# Side-chain requirements of a minibinder against ribosome-binding factor A

Ribosome-binding factor A is a bacterial protein that assists maturation of the small ribosomal subunit. The target here comes from Terriglobia, and its sequence may represent one domain of the protein. The binding site is largely helical, with a few loop residues, and mixes charged side chains with an exposed tyrosine.

Target sequence: MDHRTERISEAIREEIGELIEYEMSDPRIDGVVVTDVQVAPDKRRAIVRIAVTTSPDAKPALAALEHGKSYLKRELAKRLDMYRIPDLHFEADSTAMLGDRLPHLLRRIKKGRPRDAETDASKKAVE

The binder is a 64-residue minibinder that presents two helices to this site.

Starting binder sequence: SEYLYREIERNSQRLEILHRQFHAVKAAAGQFSPGELAARLEPIRAQVRAVMAEIRRLKRALLQ

The predicted pose of the binder on its target:
Amino acid sequence: MDHRTERISEAIREEIGELIEYEMSDPRIDGVVVTDVQVAPDKRRAIVRIAVTTSPDAKPALAALEHGKSYLKRELAKRLDMYRIPDLHFEADSTAMLGDRLPHLLRRIKKGRPRDAETDASKKAVE
Amino acid sequence: SEYLYREIERNSQRLEILHRQFHAVKAAAGQFSPGELAARLEPIRAQVRAVMAEIRRLKRALLQ
């Protein structure tokens, strides 16, 4: 396995996720999360899989992402030090759209960032 | 490099806080004019950009 391809895939996933979350205003992408990115071995194509947390239908979100594809590629080029950004192809991640399990999947994707790791359960800290 | 991993983790925690703040404003968006909404969201966007830039810098340092 090409470790560089894996690092590129993860970098693209992180950056596209943040662009969708914070920089794009199209209402059709509200609730979209990027669950996986697979960069082809030749690095010419990337499949970006999404889940939609606010709707059972991903088609409007997919259309909005395809419309914004050139913007996303341009921003990726600026943020990642790469000569060429792969062509982006978006598809629904139907297995990740299983409702309440999505927060757990997102935690793994963000490197285990649970918002409540310090929840009540354990906080008799030495004070 | 233990320091670098800890700093990446700290910045990731900052992103989670910013995520919650951003969505709280978005959930209340109907209460704002477009200009008021933009004024409330933009400081959060700026902080997200800065945290992401720091994470990128730290990851590059790990690769040396």
């Amino acid at each position: 396995m090409d470790h560089r391809t894996e690092r590129i895939s993860e970098a693209i996933r992180e950056e596209i996720g943040e662009l969708i979350e914070y920089e794009m205003s199209d209402p059709r992408i509200d609730g979209v999360v990027v669950t996986d990115v697979q960069v082809a071995p030749d690095k010419r194509r990337a499949i970006v899989r999404i889940a939609v947390t606010t709707s059972p239908d991903a088609k409007p979100a997919l259309a909005a992402l395809e419309h914004g594809k050139s913007y996303l590629k341009r921003e990726l080029a600026k943020r990642l030090d790469m000569y060429r950004i792969p062509d982006l192809h978006f598809e629904a991640d139907s297995t990740a759209m299983l409702g309440d399990r999505l927060p757990h999947l997102l935690r793994r994707i963000k490197k285990g960032r649970p918002r409540d790791a310090e929840t009540d359960a354990s906080k008799k800290a030495v004070e | 490099s233990e320091y670098l991993y800890r700093e990446i983790e700290r910045n990731s925690q900052r992103l989670e806080i910013l995520h919650r703040q951003f969505h709280a404003v978005k959930a209340a968006a109907g209460q704002f004019s477009p200009g008021e909404l933009a004024a409330r969201l933009e400081p959060i966007r700026a902080q997200v950009r800065a945290v992401m830039a720091e994470i990128r810098r730290l990851k590059r340092a790990l690769l040396q």

All structures and binding outcomes described here are computational estimates, and none has been measured. Each design is made from, and compared with, the best binder so far, called the reference.

## 1. Binder positions 9 and 45

Mutating glutamate 9 to lysine in the first helix and arginine 45 to tyrosine in the second is computed to be strongly unfavorable. In the reference, Glu9 has no stable contact with the target, whereas Arg45 lies against target Tyr22 and hydrogen bonds to its backbone. The variant cannot be placed on the target with confidence. Loss of the arginine's contacts is a plausible cause, although the charge reversal at position 9 may contribute.

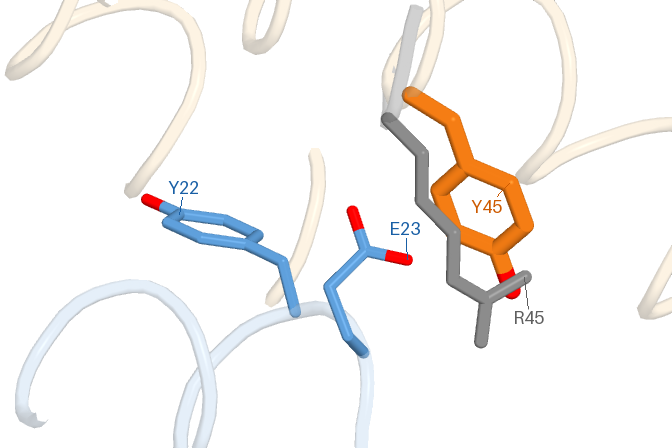
Arginine 45 to tyrosine, overlaid on the reference pose near target Tyr22 and Glu23, with the old side chain gray, the new one orange and target residues blue. Here and below, any dashes link polar atoms that lie close in one sampled model; some don't hold up in repeat predictions, and the text doesn't count them.

## 2. Binder position 9

Changing glutamate 9 to asparagine, on its own, has essentially no predicted effect. The pose shifts, but neither side chain engages the target consistently, which suggests that the negative charge is dispensable. The starting binder remains the reference.

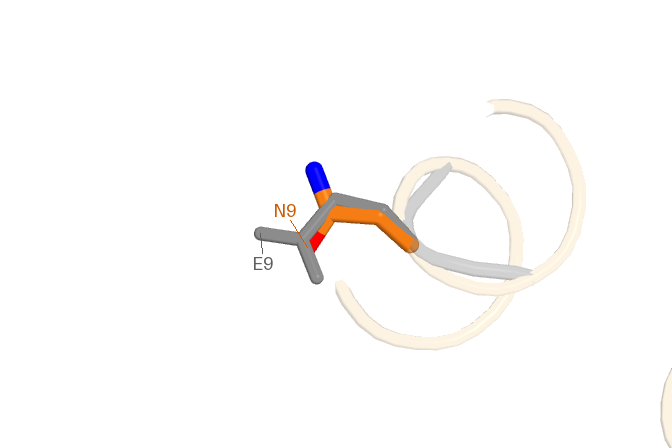
Glutamate 9 to asparagine, with the old binder overlaid on the new pose and no target residue near enough to draw.

## 3. Binder position 56

For arginine 56 to tyrosine, in the second helix, the predicted effect is strongly negative. Arg56 forms a salt bridge with target Glu15 and rests against both that residue and target Arg79, despite sharing the latter's charge. Tyrosine gives no reliable binding pose. A neutral, rigid ring cannot replace the ion pair, so the attraction to the glutamate probably matters more than the nearby repulsion.

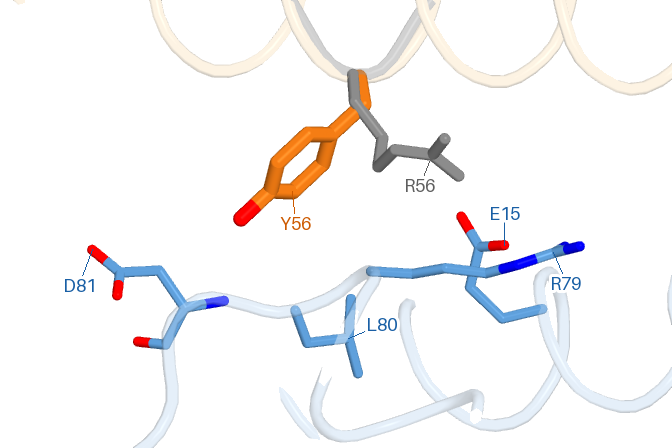
Arginine 56 to tyrosine, overlaid on the reference pose beside target Glu15, Arg79, Leu80 and Asp81.

## 4. Binder position 9

With glutamate 9 to serine, predicted binding is about unchanged. The small serine makes no lasting contact either. A shift in pose brings binder Val48 against target Glu18, but this yields no evident advantage, and the mutation is not retained.

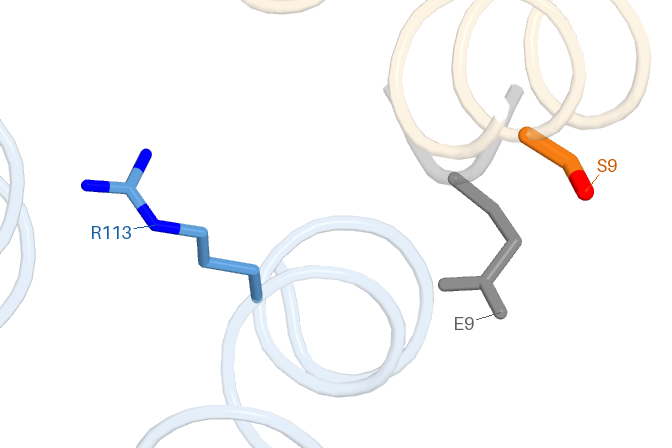
Glutamate 9 to serine, shown with target Arg113.

## 5. Binder position 22

The first-helix mutation phenylalanine 22 to glutamate is computed to be highly unfavorable. Binder Phe22 packs against target Tyr22, as do binder Arg45 and Val48 from the other helix. With glutamate, the model no longer settles on a credible complex. The mutation likely costs twice, by removing a hydrophobic ring from this cluster and by placing a negative charge near target Glu21.

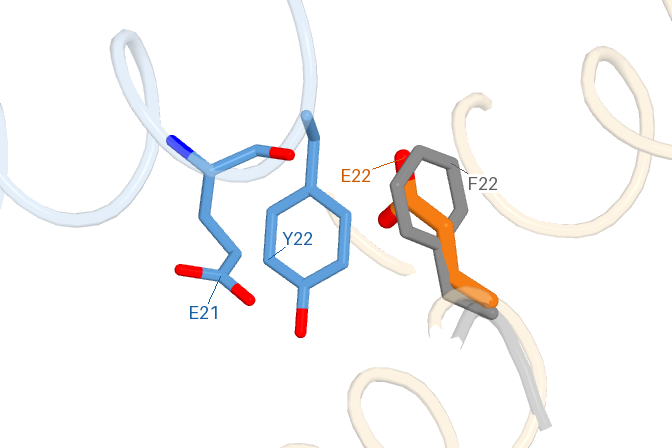
Phenylalanine 22 to glutamate, overlaid on the reference pose near target Glu21 and Tyr22.

## 6. Binder position 19

Replacing histidine 19 with arginine, in the first helix, has a positive predicted effect. The histidine only grazes target Glu21 and Tyr22. Arginine forms a salt bridge with Glu21, lies against target Lys110 and hydrogen bonds to that residue's backbone. Its greater reach and dependable positive charge appear to turn a marginal position into a productive one. This design becomes the reference.

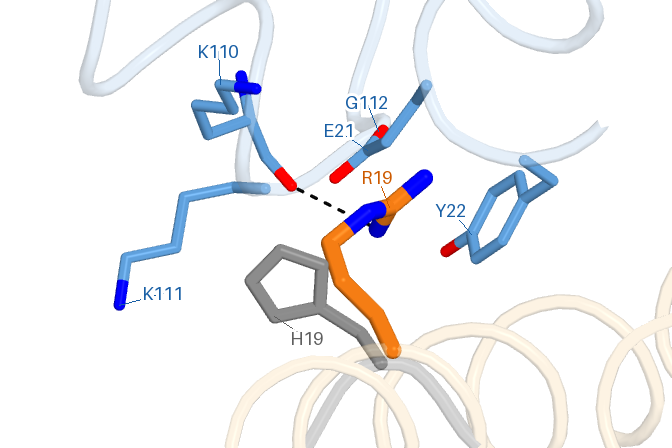
Histidine 19 to arginine, with the old binder overlaid on the new pose, near target Glu21, Tyr22 and Lys110.

## 7. Binder positions 5 and 45

Tyrosine 5 to tryptophan, early in the first helix, is paired with arginine 45 to valine, and the predicted effect is severely negative. In the reference, Tyr5 rests on target Glu118 and Ser122, while Arg45 holds target Tyr22. The variant has no trustworthy pose. Valine is short and has no side-chain donor for the hydrogen bond to the target backbone. As in design 1, losing the arginine may explain the result, but the bulkier tryptophan cannot be excluded.

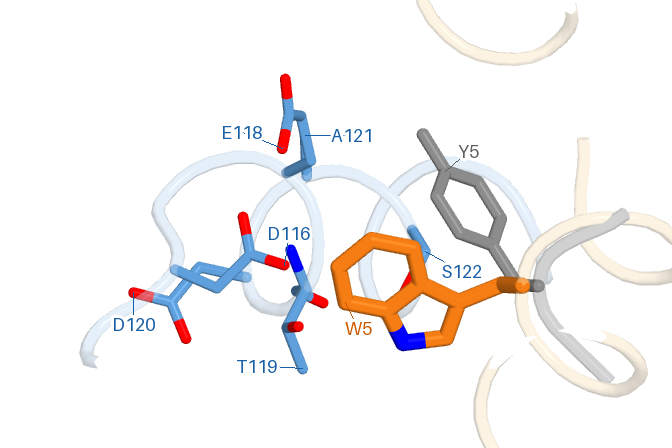
Tyrosine 5 to tryptophan, overlaid on the reference pose beside target Asp116 and Glu118 through Ser122.

## 8. Binder position 9

Glutamate 9 to tryptophan is computed to be unfavorable. The pose moves, yet the large ring finds no steady partner on the target, so the contacts do not explain the loss. The position's tolerance of asparagine and serine does not extend to every side chain.

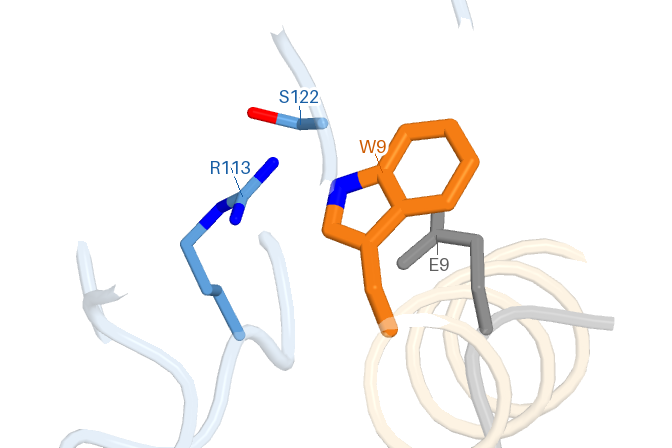
Glutamate 9 to tryptophan, shown with target Arg113 and Ser122.

## 9. Binder positions 23 and 52

The predicted effect is negative when histidine 23 to glutamine, in the first helix, is combined with methionine 52 to tyrosine, in the second. Gln23 preserves the histidine's hydrogen bond to target Glu21 but not its packing there. Tyr52 lies against target Glu18, as the methionine does. The pose also shifts, and binder Arg56 loses a hydrogen bond to the backbone of target Arg79. These lost contacts may account for the decline, which cannot be assigned to either mutation alone.

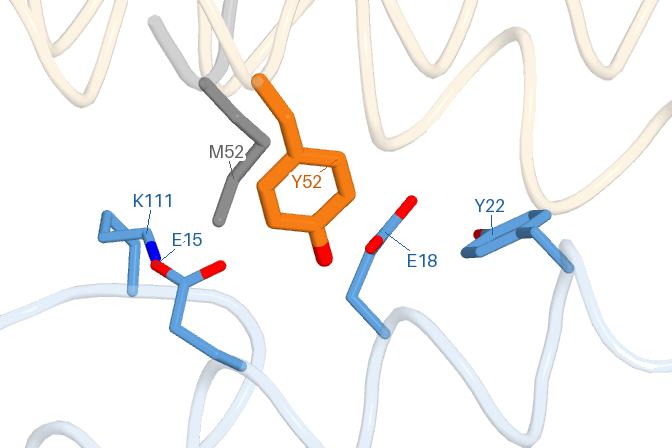
Methionine 52 to tyrosine, shown with target Glu15, Glu18, Tyr22 and Lys111.

## 10. Binder position 5

Mutating tyrosine 5 to phenylalanine is computed to be roughly neutral. Without the hydroxyl, the ring no longer packs consistently on target Glu118 and Ser122. Those contacts therefore seem to contribute little. The reference keeps its tyrosine.

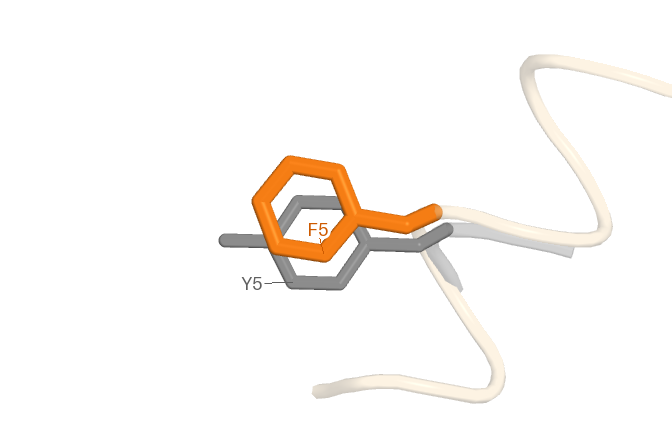
Tyrosine 5 to phenylalanine, with the old binder overlaid on the new pose and no target residue within drawing range.

## 11. Binder position 19

Arginine 19 to asparagine has a large negative predicted effect. The arginine links target Glu21 with the backbone of target Lys110, and with the short, neutral asparagine the binder's placement becomes uncertain. Length and charge both appear useful here. Their loss may not be the whole explanation, since the starting binder adopts a pose with a histidine that scarcely reaches the target.

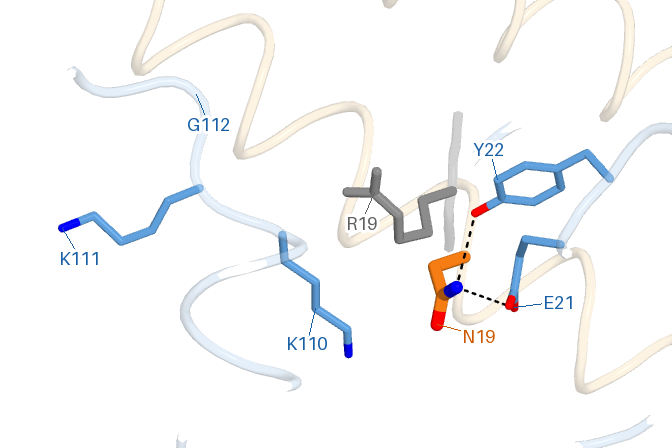
Arginine 19 to asparagine, shown with target Glu21, Tyr22 and Lys110.

## 12. Binder positions 22 and 49

Together, phenylalanine 22 to glutamate and the second-helix mutation arginine 49 to glycine are computed to be very unfavorable. They remove the ring that meets target Tyr22 and the side chain that forms a salt bridge with target Glu23, and no dependable complex emerges. Glycine also tends to destabilize helices. However, the glutamate is highly damaging alone in design 5, so the separate value of Arg49 remains unknown.

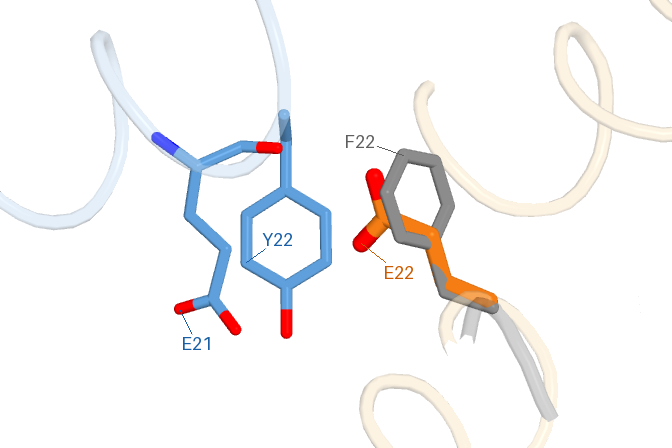
Phenylalanine 22 to glutamate, overlaid on the reference pose beside target Glu21 and Tyr22.

## 13. Binder position 15

In the first helix, leucine 15 to lysine is computed to be favorable. Leucine makes no persistent contact with the target. In a shifted pose, lysine lies along target Glu18 and forms a salt bridge with it. As at position 19, a long cationic side chain seems to recruit a target carboxylate that its predecessor could not use. The new reference carries Lys15 and Arg19.

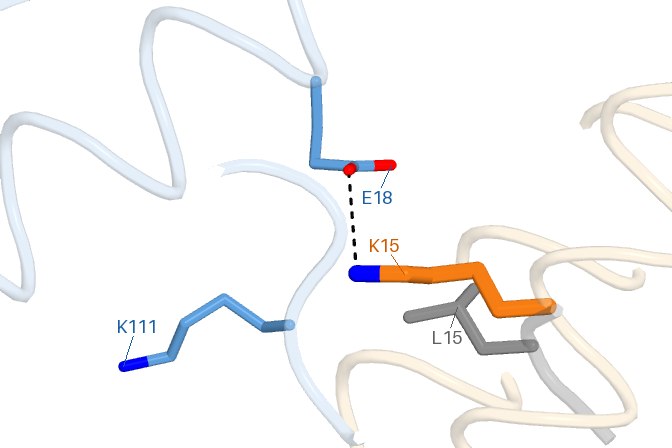
Leucine 15 to lysine, shown with target Glu18 and Lys111.

## 14. Binder positions 15 and 52

Lysine 15 to arginine, made together with methionine 52 to glutamine, has a positive predicted effect. The salt bridge from binder position 15 moves from target Glu18 to target Glu14. Gln52 retains the methionine's packing on Glu18, and it also packs against and hydrogen bonds to target Glu14 and Glu15. An amide can donate hydrogen bonds to carboxylates where methionine cannot, which may suit this acidic patch. The two contributions are not separated, and both mutations enter the reference.

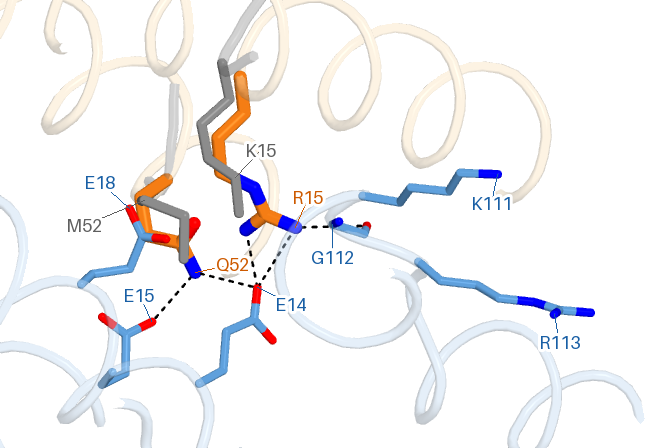
Methionine 52 to glutamine and lysine 15 to arginine, shown with target Glu14, Glu15, Glu18 and Lys111 through Arg113.

## 15. Binder position 22

Predicted binding stays much the same with phenylalanine 22 to tyrosine. The new ring packs on target Tyr22 just as the old one does, and its hydroxyl gains no partner. The aromatic ring is probably the relevant feature. The reference retains phenylalanine.

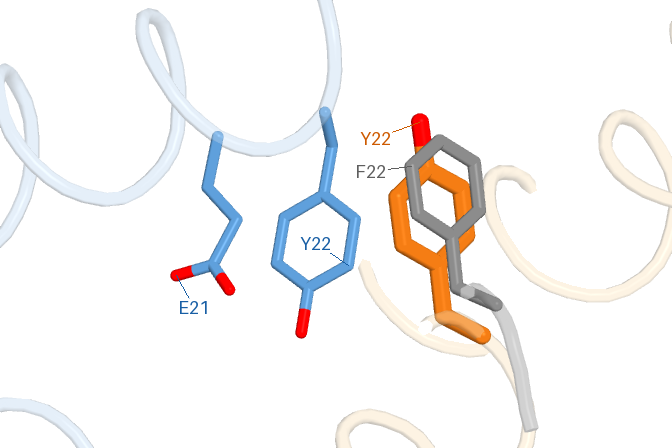
Phenylalanine 22 to tyrosine, shown with target Glu21 and Tyr22.

## 16. Binder positions 22 and 62

For phenylalanine 22 to valine with leucine 62 to glutamine, near the end of the second helix, the predicted effect is sharply negative. In the reference, Phe22 meets target Tyr22 and Leu62 rests on target Asp120. The variant yields no convincing pose. Valine is hydrophobic but may be too small to replace the ring, in keeping with the other results at position 22, although the loss of Leu62 could share responsibility.

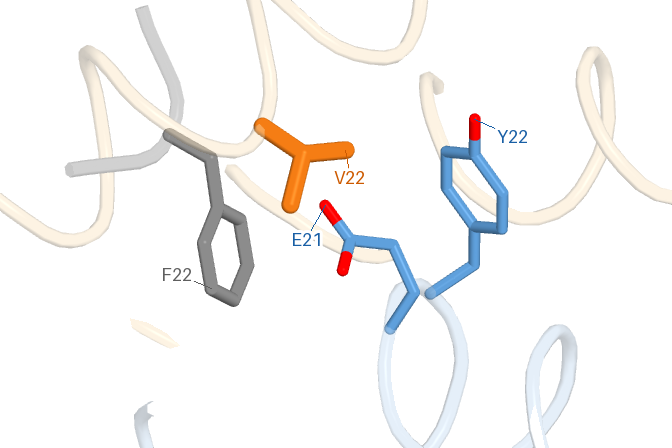
Phenylalanine 22 to valine, shown with target Glu21 and Tyr22.

## The final binder and the preferences of the target

Design 14 is the best overall, with a confidently modelled interface and predicted binding far better than that of the starting binder. Its net mutations are leucine 15 to arginine, histidine 19 to arginine and methionine 52 to glutamine.

Final binder sequence: SEYLYREIERNSQRREILRRQFHAVKAAAGQFSPGELAARLEPIRAQVRAVQAEIRRLKRALLQ

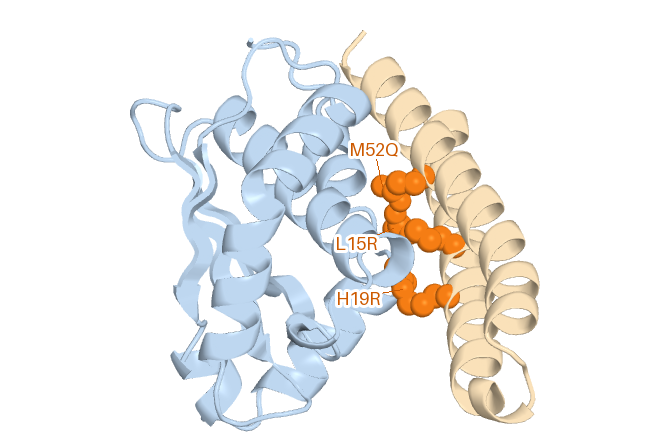
The final complex, with the target pale blue, the binder pale orange and the side chains that differ from the start as orange spheres.

The predictions favor long, positively charged side chains facing the target's helical glutamates. Single mutations support this at binder position 19, opposite target Glu21, at position 56, opposite target Glu15, and at position 15, where lysine reaches target Glu18. The best combination has arginine at position 15 and glutamine at position 52, both engaging target Glu14. Binder Arg49 and Lys59 add salt bridges to target Glu23 and Glu14, and His23 hydrogen bonds to target Glu21, though none is tested alone.

Around target Tyr22, the predictions favor an aromatic ring at binder position 22, either phenylalanine or tyrosine, flanked by binder Val48 and Arg45. The case for Arg45 rests only on double mutants. Position 9 accepts small polar residues and position 5 accepts phenylalanine, without computed gain. The changes to avoid are an acidic residue, and probably a small one, at position 22, a short neutral residue at position 19, tyrosine in place of Arg56 and tryptophan at position 9.